The target is a pentapeptide repeat-containing protein from Cyanophyceae, or possibly one domain of it. The site is a surface of loops that runs from K65 and R68, past D87, S88, Q103 and T107, to Y125, R127 and I165.

Target sequence: MSVVSSFFSSSGWILAAASMMVVGCSNTPTSSNATDAIAQAQAGECLDCDLPGADLAGQNLKAAKLNRSDLSNAKLAGTDLSNALMDSVDLQNADLSNANLTQTALTSANLTGANLKGADLSGAYLRAANLSGTDFTDANLTGANLVSTNLEEAVLDGATLEGAILPAGFVAP

The starting design is an 81-residue helical minibinder that meets this surface mainly with its first two helices.

Starting sequence: SSVEKKANLFARLFPEVAQSAQIAIEEGNIEAAEKWLDELADIIEDWEKFIPEGFNPEEKEMIKGRFEELLKAYEEKKAAQ

The predicted pose of the binder on its target:
């Protein structure tokens, strides 16, 4: 317990007893069933979940842990995903229009063909995301980290990029 | 503040990626372990570039220490194969 306690006491990492982080929780999510996966996402933790085409529009998923999940073609319009952890998620062709993605971790996410029109991505961490055909029309990317992305392959009409960290060699179309 | 929000994001993200790296190392999945370690290195690099040196220096050193432990475990596992 002392190692686990010292691990949590020195950071923003909040109380998770070692038993709550036990592999059993990781092993018991059996959610290839879409209904179970949607319920897990709504409860705030759905790691490696199968959520293709899931209807989560307008949901409150603030600070949710969705790392490595399949959200391809998901309906996420107007969803609150602020502060979520979405490392390595598949959001290919997802509808994220008007979503709140402020301070969201989207490291290595697949955003190919995703609709992010009017989304708020201020301060989002998008390092190494795939942005091929991503629609950021009127999106807020203020202060976002876009290092190692293919941002030039995205639609940026009306997007705000003030303070964003841009990929090397980015040239505004 | 913008600095505080960036540091908070890294503090929330790093342990999740570190756990993925640890699991991959314990399973002997070298390719997955390398992927997660590369991502942890990127987080540390961005922390060093965009978070002022005096902001939460103890947390930064703990994260770097955790990464070094994972690298050692990875190297030992890789050498055993």
């Amino acid at each position: 317990m002392s190692v686990v306690s010292s691990f949590f006491s020195s950071s923003g990492w909040i109380l998770a007893a070692a038993s709550m982080m036990v592999v059993g929780c990781s092993n018991t999510p059996t959610s290839s069933n879409a209904t179970d996966a949607i319920a897990q996402a709504q409860a705030g933790e759905c790691l490696d979940c199968d959520l293709p085409g899931a209807d989560l529009a307008g949901q409150n998923l603030k600070a949710a842990k969705l790392n490595r999940s399949d959200l391809s073609n998901a309906k996420l319009a107007g969803t609150d995903l602020s502060n979520a952890l979405m490392d390595s998620v598949d959001l290919q062709n997802a509808d994220l229009s008007n979503a709140n993605l402020t301070q969201t971790a989207l490291t290595s996410a697949n955003l190919t063909g995703a609709n992010l029109k009017g989304a708020d991505l201020s301060g989002a961490y998008l390092r190494a995301a795939n942005l091929s055909g991503t629609d950021f029309t009127d999106a807020n990317l203020t202060g976002a980290n876009l290092v190692s992305t293919n941002l030039e392959e995205a639609v940026l009409d009306g997007a705000t990029l003030e303070g964003a960290i841009l990929p090397a060699g980015f040239v505004a179309p | 503040s913008s600095v505080e929000k960036k540091a908070n994001l890294f503090a929330r993200l790093f342990p999740e990626v570190a756990q993925s790296a640890q699991i991959a190392i314990e399973e002997g999945n070298i390719e997955a372990a390398e992927k997660w370690l590369d991502e942890l290195a990127d987080i540390i690099e961005d922390w060093e570039k965009f978070i002022p040196e005096g902001f939460n220096p103890e947390e930064k050193e703990m994260i770097k220490g955790r990464f070094e432990e994972l690298l050692k475990a990875y190297e030992e596992k890789k050498a055993a194969q």

All structures and outcomes here come from a structure prediction model, and none has been tested experimentally. Each variant is built on the running best and compared with it. Mutated positions always belong to the binder.

The first variant changes L to Q at position 9 and F to E at position 14. The modelled interface deteriorates sharply. Both positions are in helix 1, where L9 lies against the target's Q103 and Y125, and F14 against the target's W13. Neither polar replacement keeps a stable contact, and the binder adopts a different pose. Losing this much nonpolar surface plausibly unseats the helix, though the blame cannot be divided between the mutations.

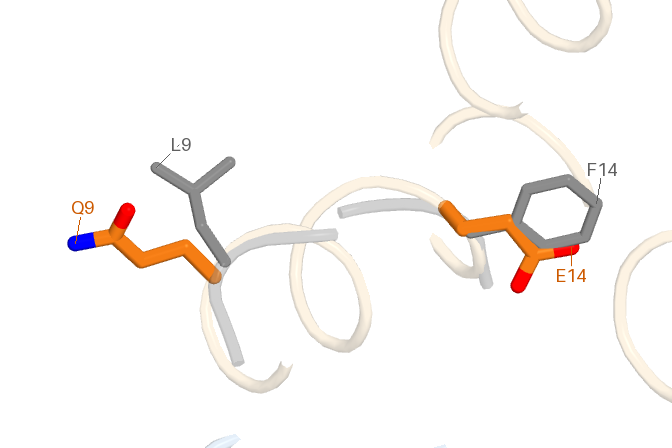
L to Q at position 9 and F to E at position 14, with the old binder laid onto the new pose, old side chains gray and new ones orange; target residues, blue in these close-ups, are too distant to appear. Throughout, dashed lines are the polar contacts of just the one model drawn; the text counts only contacts that most of the models share.

Next come P to E at position 15, in helix 1, and E to W at position 39, in helix 2. The calculation strongly disfavors the pair. In the running best, P15 rests on the target's W13, while E39 lies against the target's T107, close to the like charge of D87. The variant cannot be placed with confidence, so it offers no new contacts to interpret. Tryptophan may be too bulky for this polar patch, but replacing the rigid proline could matter too.

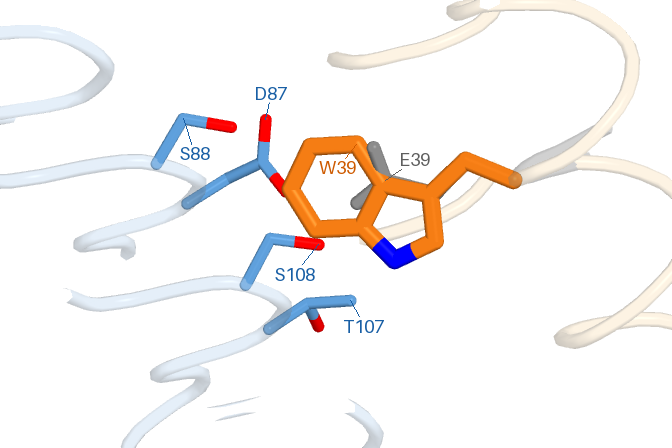
E to W at position 39, with the variant laid onto the earlier pose beside target D87, S88, T107 and S108.

Changing L to T at position 9 and E to Y at position 59 gives a large predicted loss. Again the model finds no reliable placement. E59, in helix 3, has no lasting contact to give up, so suspicion falls on L9 and its packing against the target's Q103 and Y125. Threonine is shorter, more polar and less suited to a helix. Both replacements of L9 are consistent with a need for nonpolar reach, although neither is tested alone.

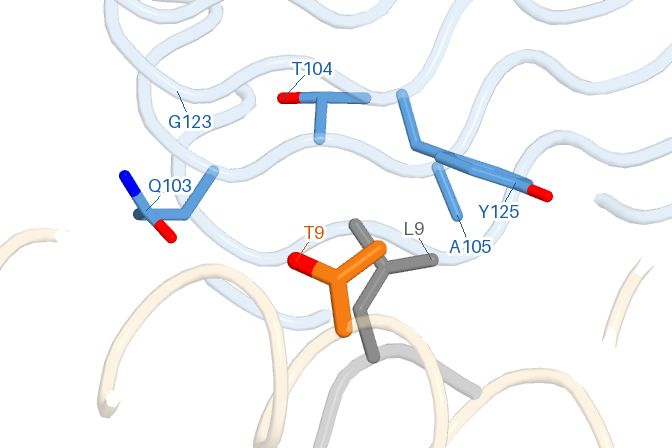
L to T at position 9, near target Q103, A105 and Y125.

A variant with K to S at position 35 and W to L at position 36, both in helix 2, is predicted to impair binding. K35 only grazes the target's S88, whereas W36 lays its ring against the target's R68. Neither shorter replacement holds on to the target. Elsewhere, the binder's E16 gains packing on L85 and its F50 on V147, but its E45 loses a salt bridge to R127. The shorter side chains may simply be unable to span the gap.

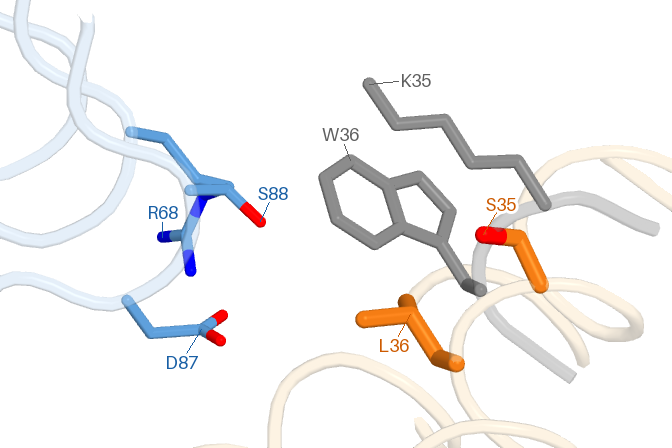
W to L at position 36 and K to S at position 35, near target R68, D87 and S88.

With D to P at position 46 and F to G at position 50, the modelled interface deteriorates greatly. D46, in helix 2, hydrogen bonds to the target's Y125 and N145 and forms a salt bridge with R127. F50, one turn along, packs against the target's I165. All of this disappears as the binder takes another pose. Besides removing the contacting groups, proline and glycine both tend to destabilize helices, so the fold itself may suffer.

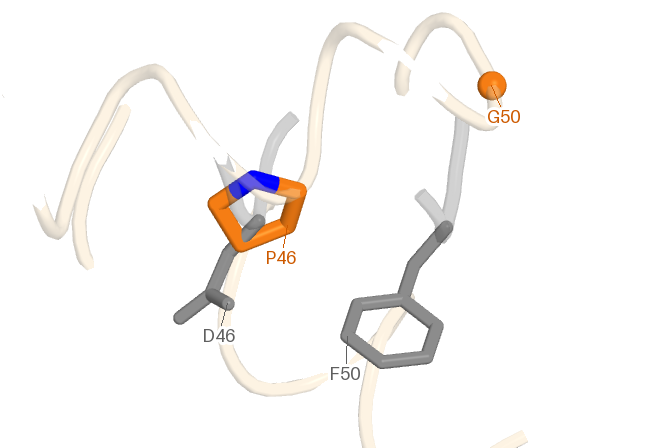
D to P at position 46 and F to G at position 50, with the old binder laid onto the new pose and no target residue near enough to draw.

The following variant combines E to N at position 39 with E to N at position 59. It is expected to hurt considerably. Asparagine removes the negative charge beside the target's D87, but it only brushes T107 and S108, where glutamate packs against T107. Position 59 stays off the interface. The pose shifts, and the binder's E16 picks up packing on L85 while its D46 stops packing on R127. Any relief from charge repulsion is apparently outweighed.

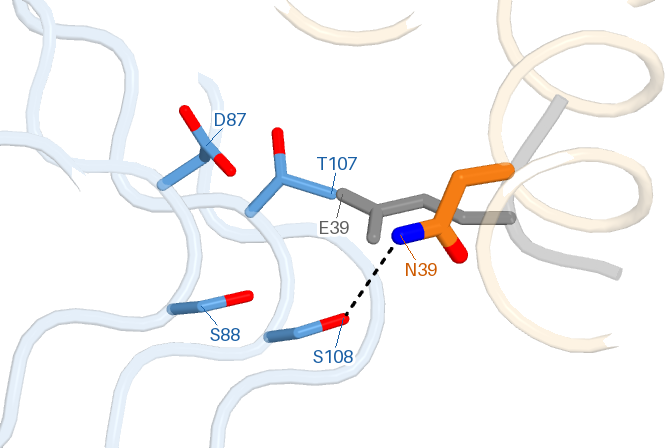
E to N at position 39, beside target D87, S88, T107 and S108.

Pairing K to R at position 6 with E to N at position 39 is heavily disfavored by the calculation. In helix 1, K6 skims the target's Q103, and arginine adds only glancing contact with G143 and I165. N39 again fails to pack on the target's T107 and just reaches S108. A similar loss with two different partner mutations points toward N39 as the cause, perhaps because it is shorter than glutamate.

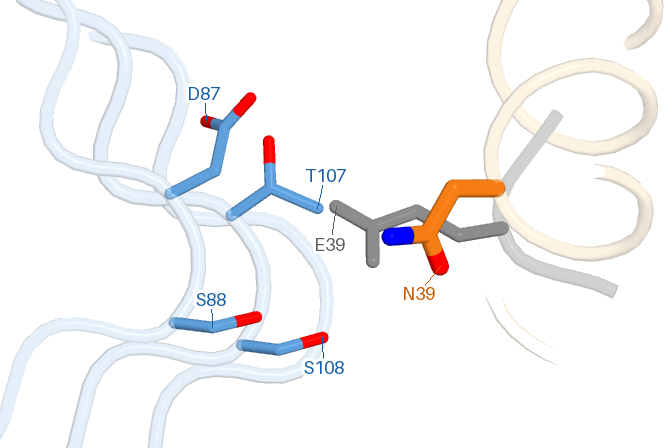
E to N at position 39 in this variant, with target D87, S88, T107 and S108.

The next mutations are K to T at position 6 and D to G at position 42. The modelled interface improves. T6, like the lysine, has only marginal contact with the target's Q103. In helix 2, D42 packs against the target's R127 and forms a salt bridge with it, while glycine merely skirts Y125 and R127. The pose shifts, and the binder's E39 gains a hydrogen bond to the target's S88. Removing a side chain may let the helix settle more favorably, though neither mutation is isolated. Both are carried into the new running best.

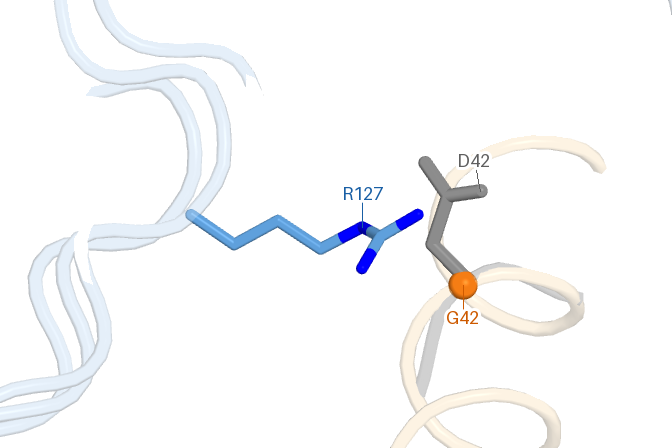
D to G at position 42, with the old binder laid onto the new pose near target R127.

Changing D to A at position 38 and D to A at position 46 is predicted to impair binding severely. D38, in helix 2, has only a faint contact with the target's V4, but D46 holds the polar network with Y125, R127 and N145. Alanine can make none of those side-chain bonds. The binder moves to a different pose, with A46 against the target's I14 and A38 grazing F7 and W13. Since alanine suits helices, this result suggests that the aspartate's own chemistry helps fix the binder on the site.

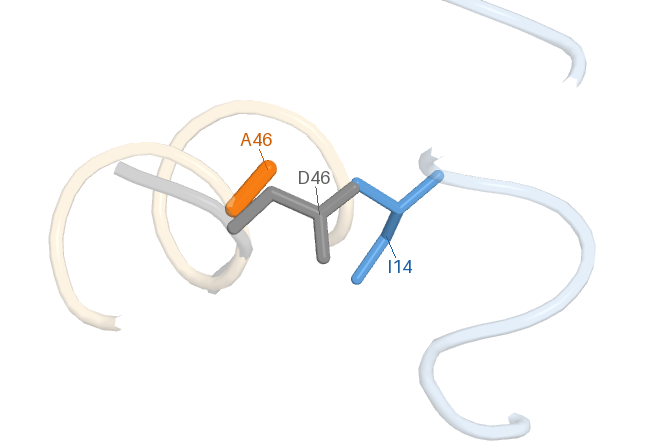
D to A at position 46, with the old binder laid onto the new pose near target I14.

E to K at position 34 together with F to Y at position 50 leaves the modelled interface essentially unchanged. Position 34, in helix 2, makes no stable contact with either charge. Despite a shift in pose, Y50 packs against the target's I165 as phenylalanine does, so a ring of similar size seems to serve. The running best stays as it is.

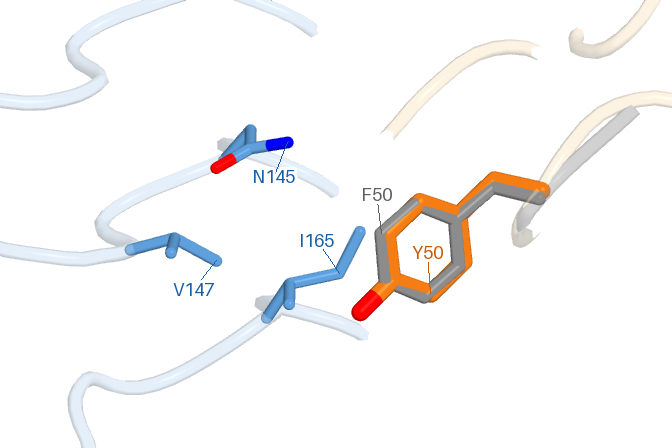
F to Y at position 50, near target N145, V147 and I165.

The variant with F to L at position 10 and W to R at position 36 yields a predicted gain. L10, in helix 1, preserves the packing on the target's Y125. W36 at this stage lies against the target's R68 and S88, and arginine trades that packing for a hydrogen bond to S88. The pose shifts, and the binder's S20 loses its hydrogen bond to R68. Unlike the leucine tried earlier at position 36, arginine has both length and hydrogen bond donors, which may suit this polar edge. The credit cannot be split, and both mutations join the running best.

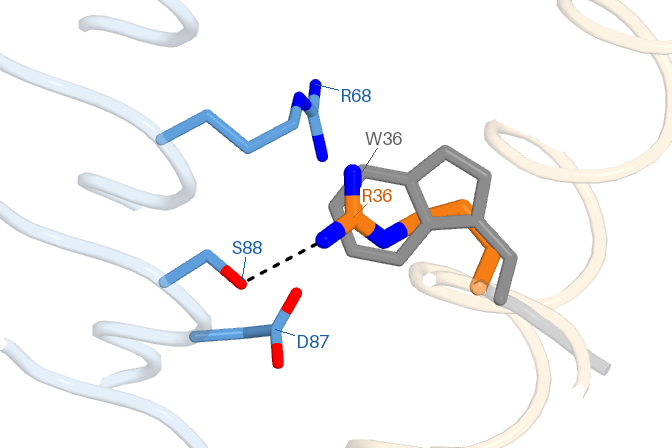
W to R at position 36, near target R68, D87 and S88.

Next are P to V at position 15 and E to D at position 39, a combination the calculation disfavors. Position 15 is by now off the interface, and valine does not change that. E39 hydrogen bonds to the target's S88 and S108 and packs on T107. Aspartate, one carbon shorter, keeps the S108 bond and the unfavorable closeness to D87 but loses the rest. The binder's L13 also loses its packing on the target's L85. As with asparagine, insufficient reach is a likely explanation.

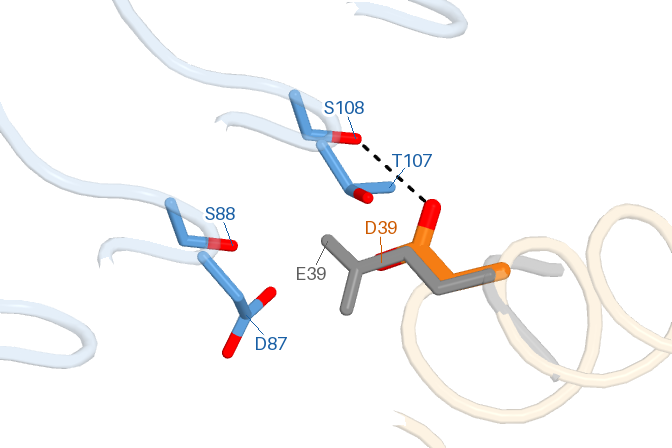
E to D at position 39, beside target D87, S88, T107 and S108.

Changing W to I at position 47, in helix 2, and E to N at position 53, in the following loop, is expected to help. Neither position has a stable contact with the target before or after, so local contacts do not explain the result. The pose shifts, however: the binder's R12 gains a hydrogen bond to the backbone of the target's A63, and its F50 extends its packing to V147. The effect may be transmitted through the binder's own structure. Both mutations are kept in the running best.

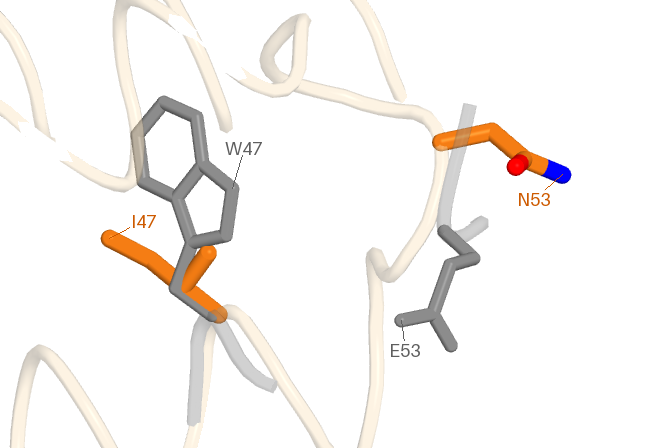
W to I at position 47 and E to N at position 53, with no target residue close enough to show.

G to E at position 42 with F to I at position 50 brings a predicted loss. Glutamate restores the packing and salt bridge with the target's R127 that glycine lacks. Isoleucine keeps contact with the target's I165 but loses V147, and the pose shifts. The smaller side chain may cover this nonpolar patch less well, or an acid at position 42 may hold the helix in a poorer position. Either way, the added salt bridge does not make the pair an improvement.

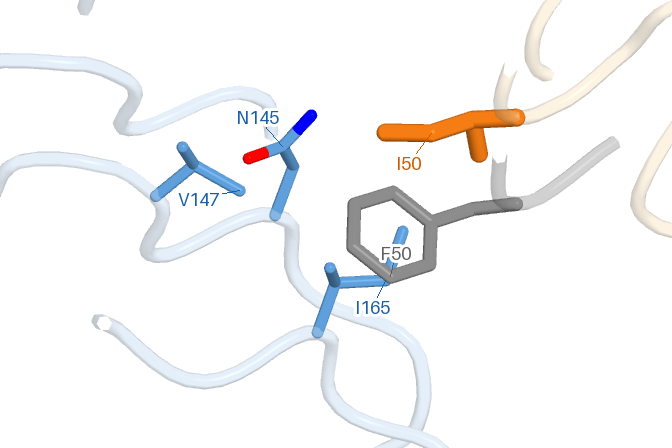
F to I at position 50, near target N145, V147 and I165.

With E to L at position 16 and F to W at position 50, the modelled interface deteriorates. L16, in helix 1, still lies against the target's K65 but cannot form glutamate's salt bridge. W50 packs on the target's I165 and no longer on V147, so a larger ring brings no wider coverage. The pose shifts, and the binder's R12 loses its bond to the A63 backbone. Either mutation could be responsible.

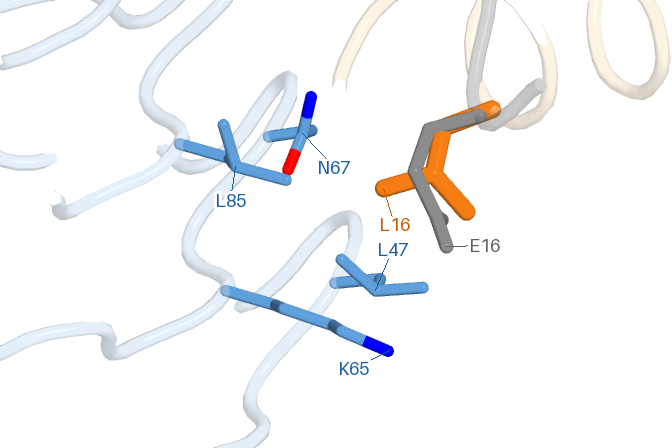
E to L at position 16, near target L47, K65, N67 and L85.

The best design overall is the running best formed by the mutations at positions 47 and 53. It carries K to T at position 6, F to L at position 10, W to R at position 36, D to G at position 42, W to I at position 47 and E to N at position 53. The calculation favors it over the start by a wide margin, and its predicted interface is confident.

Final sequence: SSVEKTANLLARLFPEVAQSAQIAIEEGNIEAAEKRLDELAGIIEDIEKFIPNGFNPEEKEMIKGRFEELLKAYEEKKAAQ

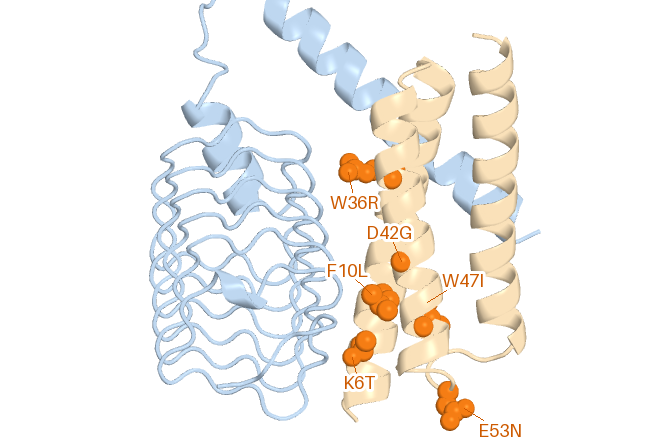
The whole final complex, with the target pale blue, the binder pale orange and side chains that differ from the start as orange spheres.

Because the mutations come in pairs, the preferences at single positions are inferences. In helix 1, the predictions favor nonpolar side chains over the target's Q103, A105 and Y125, supplied by the binder's L9, L10 and L13, with I43 of helix 2 also resting on Y125. Polar residues flank this patch: the binder's R12 bonds to the backbone of A63 and N83, and its E16 pairs with K65.

In helix 2, the predictions favor long polar side chains toward the target's serines, with R36 reaching S88 and E39 reaching S88 and S108 despite the nearby D87. They favor aspartate at position 46 for the target's Y125, R127 and N145, with the binder's E45 also pairing with R127. Glycine fits at position 42, and phenylalanine at position 50 covers the target's V147 and I165, with tyrosine apparently tolerated.

The predictions argue against polar residues at position 9, leucine at position 36, shorter or much bulkier residues at position 39, and loss of the acid at position 16 or 46. They also caution against judging a mutation by its charge pairing alone, since neither removing a repulsion nor adding a salt bridge ensures a predicted gain on this surface.